Mutations in a minibinder against a Methanofollis anti-sigma-factor antagonist

The target was an anti-sigma-factor antagonist from Methanofollis. Its site was a largely helical surface, with a hydrophobic patch bordered by basic side chains and a serine-rich edge.

Target sequence: MEDQRVAITERPAGDTSVISIVGRLDATSSAAASLALEQSISQGKHAIILDLSDLAYTSSSGLRVFLVALKQMRKAGGEVLIARPTPHVMEVFAIAGFDRIIPIYESVDEALAAAEKA

Starting minibinder, 92 residues: MEAKLIAGGDYLAKHGNDESTRAFFDYLDAEAKDDAELVVYVLRVVAYFLLYSPDDDDAGVESFFENAVAFVERKAEGSPKLQALLRILRRE

Computed backbone of the complex, before any changes:
């Protein structure tokens, strides 16, 4: 059953997109998330900010989604930043060492400020 | 130890196979002091593997995860930390 769908919304902030990911990232929802991020990345923005404040859960499928997005943005000369992971998601990120790979901020405003300086 | 996790993830992503993947997880098991440290090691090598994996090598990624799951399944009985790791690796 497809009851673990993820919802993705996007808003522009100058030459940056803020992308909100809501719900759960697992094997059943990761393809939709990847497609949405790929479409946002193809817009040629300088940076994308992943607002994860409503992402309740991620598995290794979700980690892959984020890393593929990072690789695609770096190839295009841009960057990926993460804002406001939930406590559970932050625990997974910290254990996996994800904070050494993608910058993580406590707020979208801090991530936007960092993206402008890049 | 971090340098070895980086190098292992990179190597397995580009050149790994079932045998070298299993051997690397066995090495991590031997180096870890307890289940908590093993969880850290496994998740970090997973992240580095995914970072360095070729963009279009879905088969290699699937094979890597099958090996990781099999490794953790052998050890997970009686370990809440390893059972939690298994859920992440199975993408649940």
């Amino acid at each position: 059953m497809e009851d673990q769908r993820v919802a993705i919304t996007e808003r522009p902030a100058g030459d940056t997109s803020v992308i909100s990911i809501v719900g759960r990232l697992d094997a059943t929802s990761s393809a939709a998330a990847s497609l949405a991020l790929e479409q946002s990345i193809s817009q040629g923005k300088h940076a994308i900010i992943l607002d994860l404040s409503d992402l309740a859960y991620t598995s290794s499928s979700g980690l892959r989604v984020f890393l593929v997005a990072l690789k695609q943005m770096r190839k295009a000369g841009g960057e990926v930043l993460i804002a406001r992971p939930t406590p559970h998601v932050m625990e997974v990120f910290a254990i996996a060492g994800f904070d050494r790979i993608i910058p993580i901020y406590e707020s979208v405003d801090e991530a936007l400020a960092a993206a402008e300086k890049a | 130890m971090e340098a070895k996790l980086i190098a292992g993830g990179d190597y397995l992503a580009k050149h790994g196979n079932d045998e070298s993947t299993r051997a690397f997880f066995d090495y991590l098991d031997a180096e870890a002091k307890d289940d908590a440290e093993l969880v850290v090691y496994v998740l970090r090598v997973v992240a580095y593997f995914l970072l360095y994996s070729p963009d279009d090598d879905d088969a290699g990624v699937e094979s890597f995860f099958e090996n990781a799951v099999a490794f953790v399944e052998r050890k997970a009985e009686g370990s809440p930390k390893l059972q939690a790791l298994l859920r992440i690796l199975r993408r649940e």

The binder's third helix lay across target Leu67, Ile95, Ala96 and Ile101. The following loop and fourth helix faced target Lys71 and Arg64, while the binder's C-terminal end reached the region around target Ser60 and Ala27. All structures and outcomes were computed rather than measured, with each effect judged by comparing predicted interfaces. Each candidate was built on, and compared with, the best design so far, called the template.

1. The first candidate had glutamine in place of Glu2 and tyrosine in place of Leu50. In summary, the prediction was a large setback. In the template, Glu2 on the first helix formed a salt bridge with target Arg100, and Leu50 on the third rested against target Arg64 and Leu67. The candidate could not be placed reliably. A lost charge pair or an oversized ring might explain that, but their effects could not be separated.

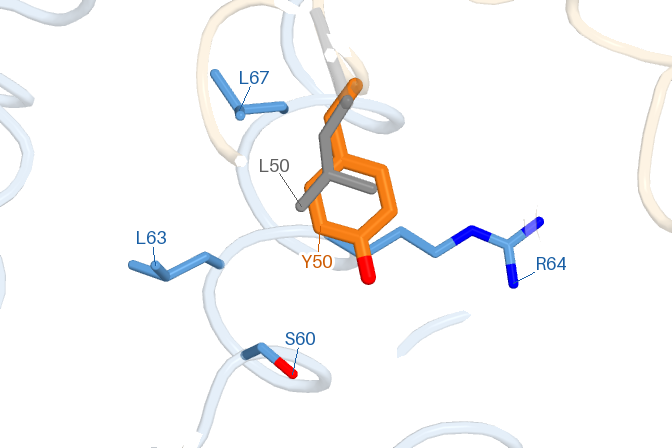
Tyrosine (orange) in place of Leu50 (gray), with target Ser60, Leu63, Arg64 and Leu67 in blue. Here and below, any dashes link polar atoms that lie close in one sampled model; only those that persist from model to model count as bonds in the text.

2. With valine in place of Arg44, the modelled design seemed a much weaker binder. The arginine had reached from the third helix to hydrogen-bond with the backbone of target Ile95 and lie against Ala96. Valine is short and has no side-chain donor, which may be why no dependable binding mode emerged.

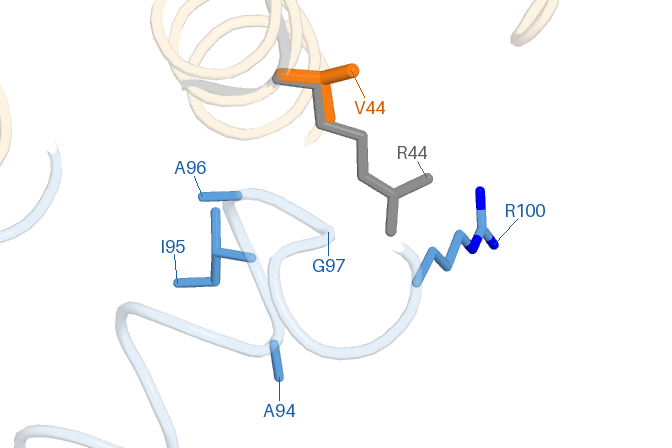
Valine in place of Arg44, superposed on the template's pose near target Ile95, Ala96 and Arg100.

3. Against the template, a candidate with threonine in place of Leu51 and glycine in place of Arg91 lost on predicted affinity. Leu51, at the end of the third helix, had sat against target Lys71 and Ile101, which threonine only grazed. In the binder's tail, glycine kept the backbone hydrogen bond to target Ala27 but gave up contacts with Ser59 and Ser61. New backbone bonds from binder Leu50 and Leu89 apparently did not compensate. Thinner packing at position 51 was a plausible cause, though neither mutation was isolated.

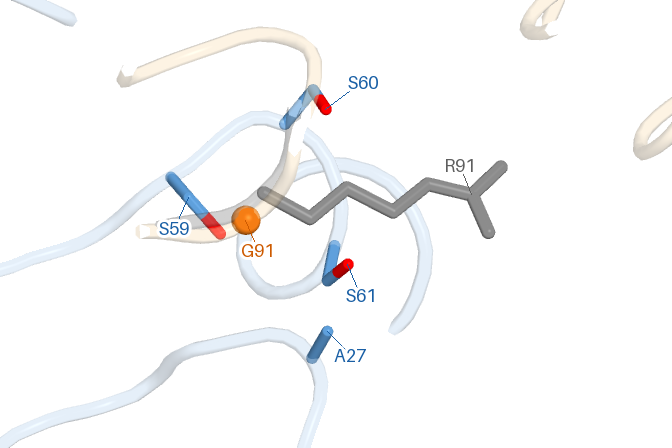
Glycine in place of Arg91, beside target Ala27, Ser59, Ser60 and Ser61.

4. The sequence containing valine in place of Ser53 was predicted to bind far more tightly, and it became the template. This loop residue made the same backbone hydrogen bond to target Lys71 as before, so the gains lay with its neighbours. Binder Leu50 added a backbone bond to that lysine, and binder Asp55 added one to target Arg64 while settling against Val68. The branched valine may have restricted the loop to a better-fitting shape.

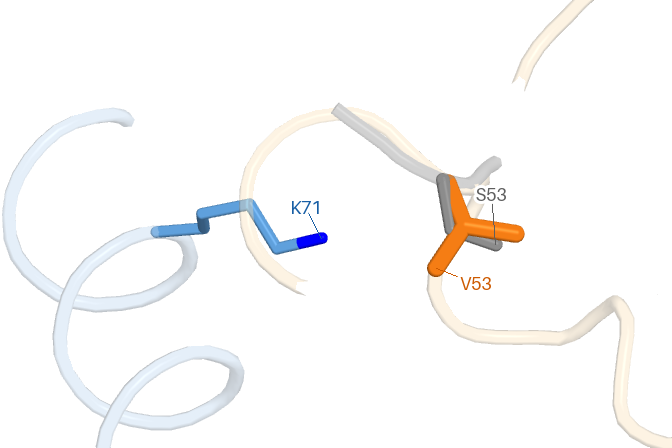
Valine in place of Ser53, beside target Lys71.

5. When aspartate was introduced in place of Arg44, the predicted complex was far weaker. Binder Arg44 lay near target Arg100, so an acid might have been expected to turn repulsion into attraction. Instead, the binder found no convincing position. As with valine, the likely loss was a long side chain able to donate a hydrogen bond to the target backbone.

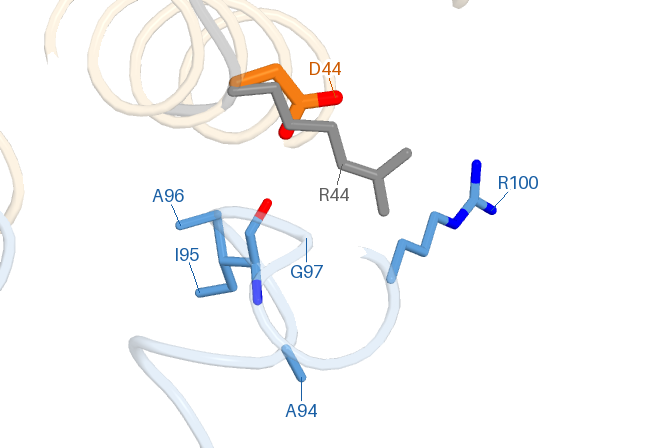
Aspartate in place of Arg44, overlaid on the template's pose with target Ile95, Ala96 and Arg100.

6. Phenylalanine in place of Val61, together with lysine in place of Glu92, was estimated to diminish binding greatly. On the fourth helix, the ring still met target Arg64. The terminal lysine lost the backbone bond to target Tyr57 and merely brushed Asp26 and Ala27. Packing also shifted elsewhere, with binder Leu51 leaving target Ile101 and binder Asp55 leaving target Val68. Either mutation could have unsettled the fit.

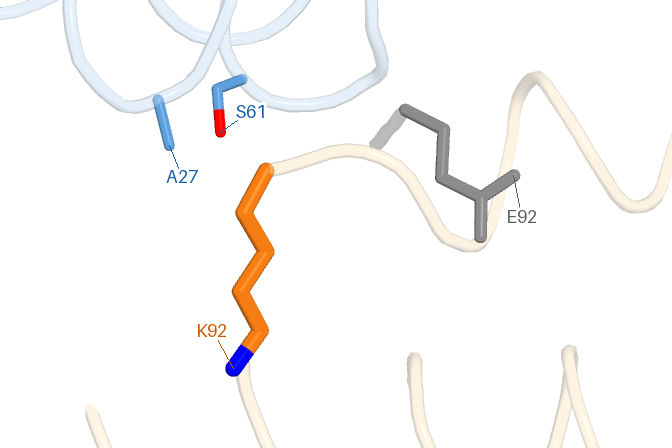
Lysine in place of Glu92, with the template laid onto the new pose, near target Ala27 and Ser61.

7. For glutamate in place of Leu50, the computed verdict was a major setback. The glutamate formed a salt bridge with target Arg64 and touched Leu67 instead of Leu63. However, binder Asp58 lost its own bridge to that arginine, and binder Asp55 let go of target Arg64 and Val68 while pairing with Lys75. The new acid seemed to compete for an already engaged partner, at the cost of a hydrophobic side chain.

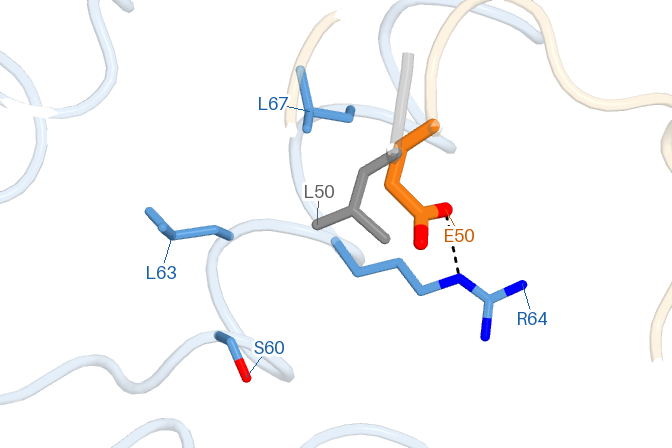
Glutamate in place of Leu50, among target Ser60, Leu63, Arg64 and Leu67.

8. The candidate with valine in place of Leu51 and lysine in place of Ile88 looked a far weaker binder when modelled with the target. Ile88, on the fifth helix, had leaned on target Ser59 and held Ser60 through backbone hydrogen bonds. The new arrangement was too uncertain to read. Shorter reach at position 51, a charge at 88, or both could have been responsible.

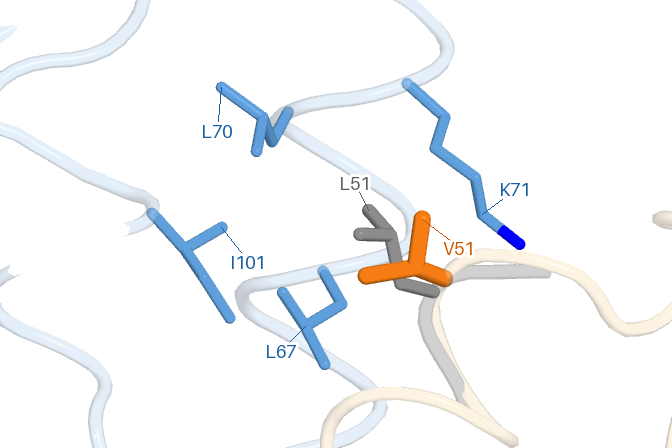
Valine in place of Leu51, set on the template's pose beside target Leu67, Leu70, Lys71 and Ile101.

9. Tyrosine in place of Leu51 lost heavily to the template on predicted affinity. It retained the leucine's contacts with target Lys71 and Ile101, reached Leu70 and hydrogen-bonded to Arg74. The contacts did not explain the result, although a large, partly polar ring may fit this spot less comfortably than leucine.

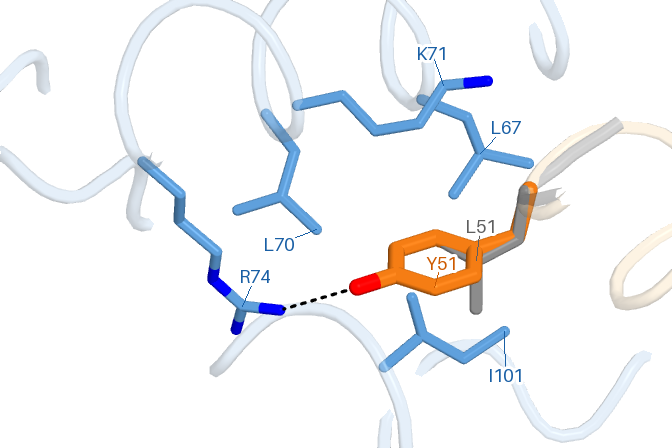
Tyrosine in place of Leu51, with target Leu67, Leu70, Lys71, Arg74 and Ile101.

10. The sequence with threonine in place of Ala47 bound more tightly in the prediction and became the template. From the third helix, threonine preserved the alanine's contact with target Phe98 and added a hydrogen bond to the backbone of Ala96. Nearby, binder Arg44 gained contacts with target Ala94 and Gly97, although binder Leu51 slipped off target Ile101. A small hydroxyl-bearing residue plausibly suited this meeting of hydrophobic surface and exposed backbone.

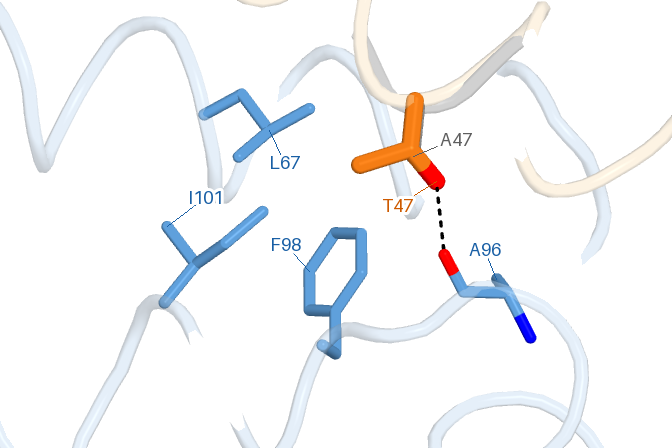
Threonine in place of Ala47, near target Leu67, Ala96, Phe98 and Ile101.

11. With tryptophan in place of Asp58 and serine in place of Leu89, the modelled complex was much weaker. Asp58 on the fourth helix had paired with target Arg64, whereas Leu89 on the fifth only skimmed target Ser60. No trustworthy placement remained. Removing the salt bridge was one possible cause, but losing the leucine might also have disturbed the binder's own packing.

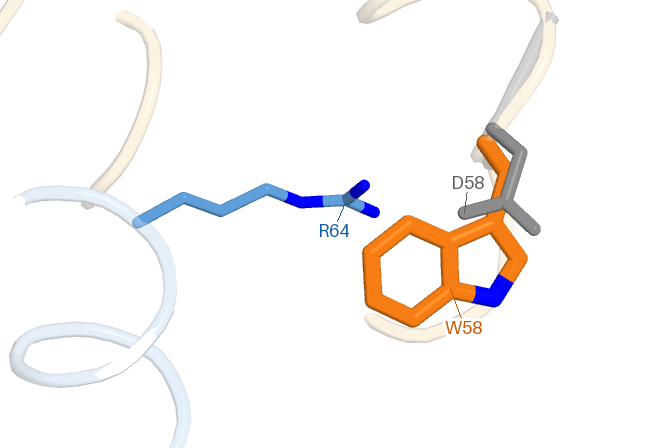
Tryptophan in place of Asp58, superposed on the template's pose beside target Arg64.

12. Glutamine in place of Thr47, combined with glutamate in place of Leu51, was estimated to reduce binding sharply. The template residues had met target Phe98 and Lys71 respectively, and the candidate had no well-defined binding geometry. Long polar side chains probably suited this largely hydrophobic stretch poorly, though the blame could not be divided.

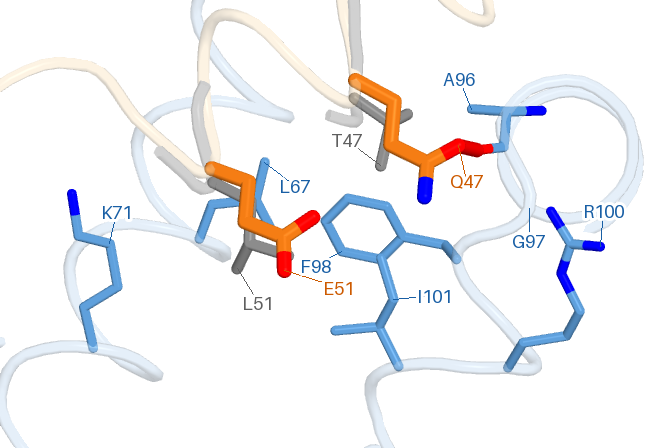
Glutamine in place of Thr47 and glutamate in place of Leu51, near target Leu67, Lys71, Phe98 and Ile101.

13. Isoleucine in place of Val39 amounted to a neutral change in the prediction, and the template stayed. Both side chains made only glancing contact with target Ile95 from the third helix, so the extra carbon apparently had little to engage.

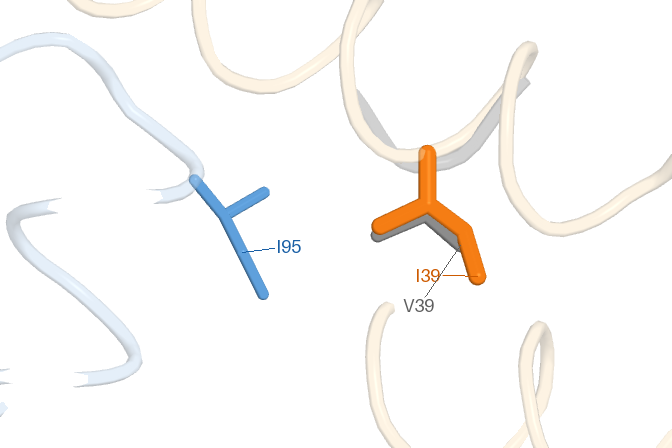
Isoleucine in place of Val39, beside target Ile95.

14. Modelled with glutamate in place of Asp58, the design seemed about as good a binder, and the mutation was not kept. The longer acid maintained the salt bridge to target Arg64, suggesting that this flexible pairing could absorb a small difference in reach.

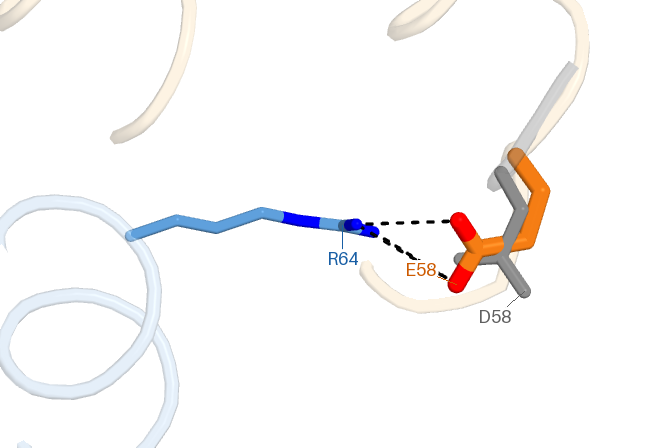
Glutamate in place of Asp58, beside target Arg64.

15. A candidate with aspartate in place of Val61 and tyrosine in place of Phe65 fell far behind the template on predicted affinity. Both sat on the fourth helix, where aspartate exchanged packing against target Arg64 for a salt bridge and tyrosine loosened the contact with target Ser60. Elsewhere, binder Leu51 and Asp55 lost backbone bonds to target Lys71 and Arg64 respectively. Again an added charge pair came with losses nearby, though the tyrosine may have contributed.

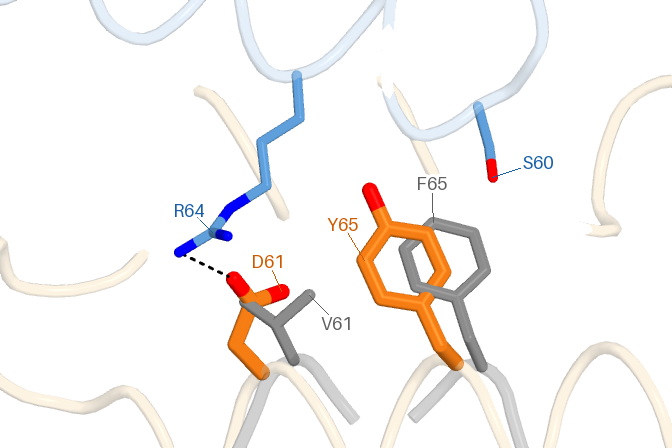
Aspartate in place of Val61 and tyrosine in place of Phe65, with target Ser60 and Arg64.

16. The sequence carrying glutamate in place of Arg91 was computed to bind with much the same tightness and was not carried forward. It lost the backbone bond to target Ala27 but stayed against that residue and hydrogen-bonded to Ser60 and Ser61. Tolerance of the reversal suggested that the tail did not need a positive charge here.

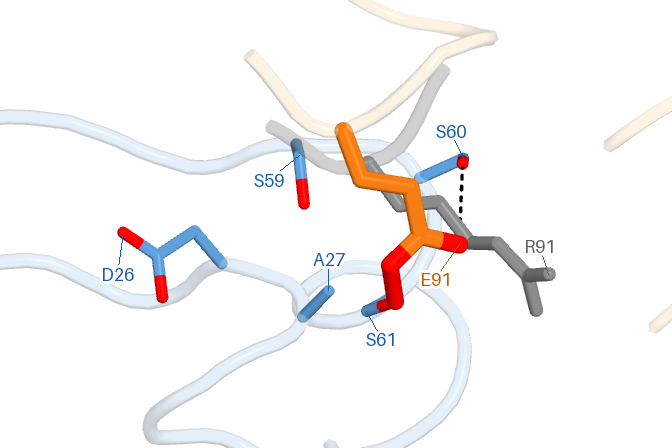
Glutamate in place of Arg91, near target Asp26, Ala27, Ser59, Ser60 and Ser61.

17. Once glutamate stood in place of Arg44, the predicted complex was far weaker. In this template the arginine bonded to the backbones of target Ala94 and Ile95, and without it the binder's position was unresolved. Glutamate reaches further than aspartate but likewise cannot donate to carbonyl oxygens, so length alone appeared insufficient.

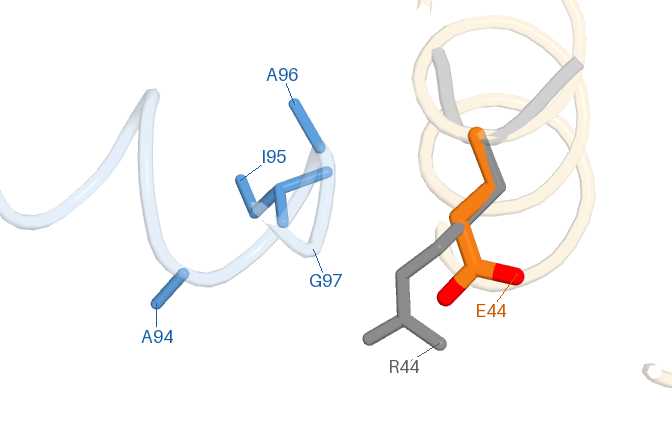
Glutamate in place of Arg44, overlaid on the template's pose with target Ala94, Ile95, Ala96 and Gly97.

18. Leucine in place of Phe65, along with glycine in place of Arg91, was estimated to boost binding, and both entered the template. Leucine scarcely reached target Ser60, and glycine retained only the backbone bond to target Ala27. Binder Glu2 gained packing against target Arg100, but binder Thr47 lost its hydrogen bond and Leu50 some of its packing. These contacts offered no clear explanation. The same glycine had appeared in the unfavorable third candidate, and neither mutation was tested alone, so the credit belonged to the pair.

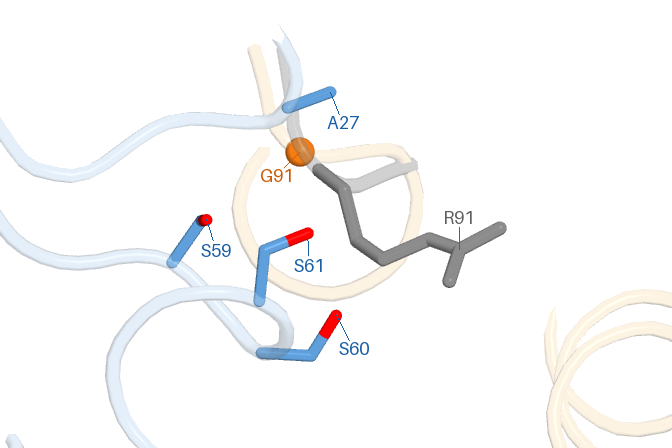
Glycine in place of Arg91, with target Ala27, Ser59, Ser60 and Ser61.

19. Valine in place of Leu43 with aspartate in place of Val61 came out as a large predicted setback. On the third helix, valine still met target Ile95 and Ala96, but the aspartate left target Arg64 and found no stable partner. Binder Thr47 recovered its hydrogen bond, while binder Asp55 lost its hold on target Arg64 and Val68. Both candidates with aspartate at 61 fared badly, which cast suspicion on it without isolating it.

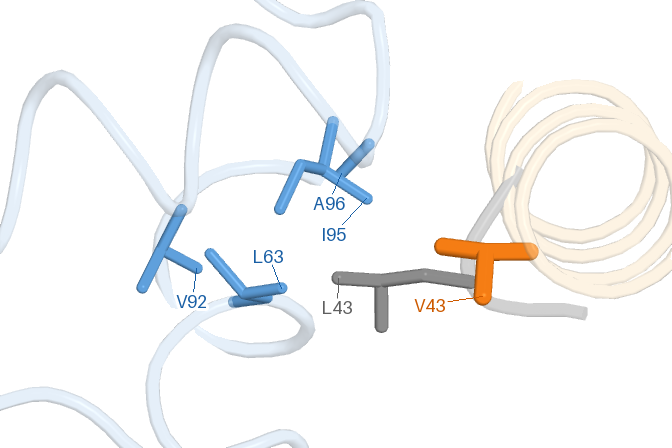
Valine in place of Leu43, among target Leu63, Val92, Ile95 and Ala96.

The best design overall was candidate 18, with threonine in place of Ala47, valine in place of Ser53, leucine in place of Phe65 and glycine in place of Arg91. It was predicted to bind far better than the start, and its interface was modelled with confidence.

Final sequence: MEAKLIAGGDYLAKHGNDESTRAFFDYLDAEAKDDAELVVYVLRVVTYFLLYVPDDDDAGVESFLENAVAFVERKAEGSPKLQALLRILRGE

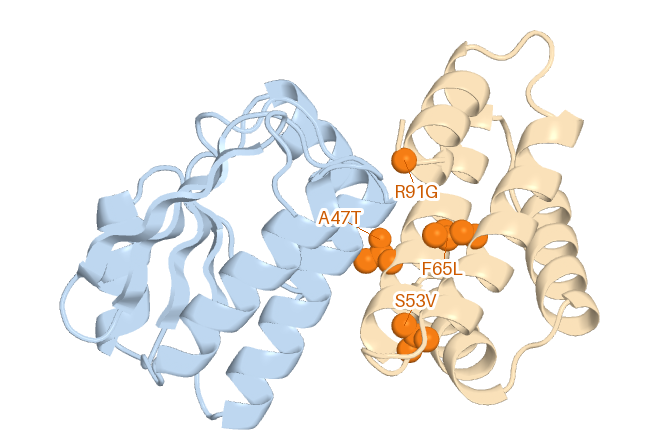
The final complex, with the target pale blue, the binder pale orange and the side chains that differ from the start as orange spheres.

The predictions favored a binder whose third helix combined hydrophobic packing with hydrogen bonds to the target backbone. On that helix they preferred arginine at 44, despite the nearby target Arg100, threonine at 47 against target Phe98, and leucines at 50 and 51. Binder Leu43 and Tyr48 completed the hydrophobic face. Valine at 53 gave the largest predicted gain, apparently by arranging the loop around target Arg64, Val68 and Lys71. Either acid served at binder position 58, while Ile88 and the tail held the target's serine-rich edge mainly through backbone bonds. Leucine at 65 and glycine at 91 were favored together.

The predictions disfavored valine or an acid at binder position 44, an acid at 50 and tyrosine at 51, as well as every combination that replaced Val61. An added salt bridge or hydrogen bond did not by itself mean tighter predicted binding, particularly when neighbouring contacts were lost along the way.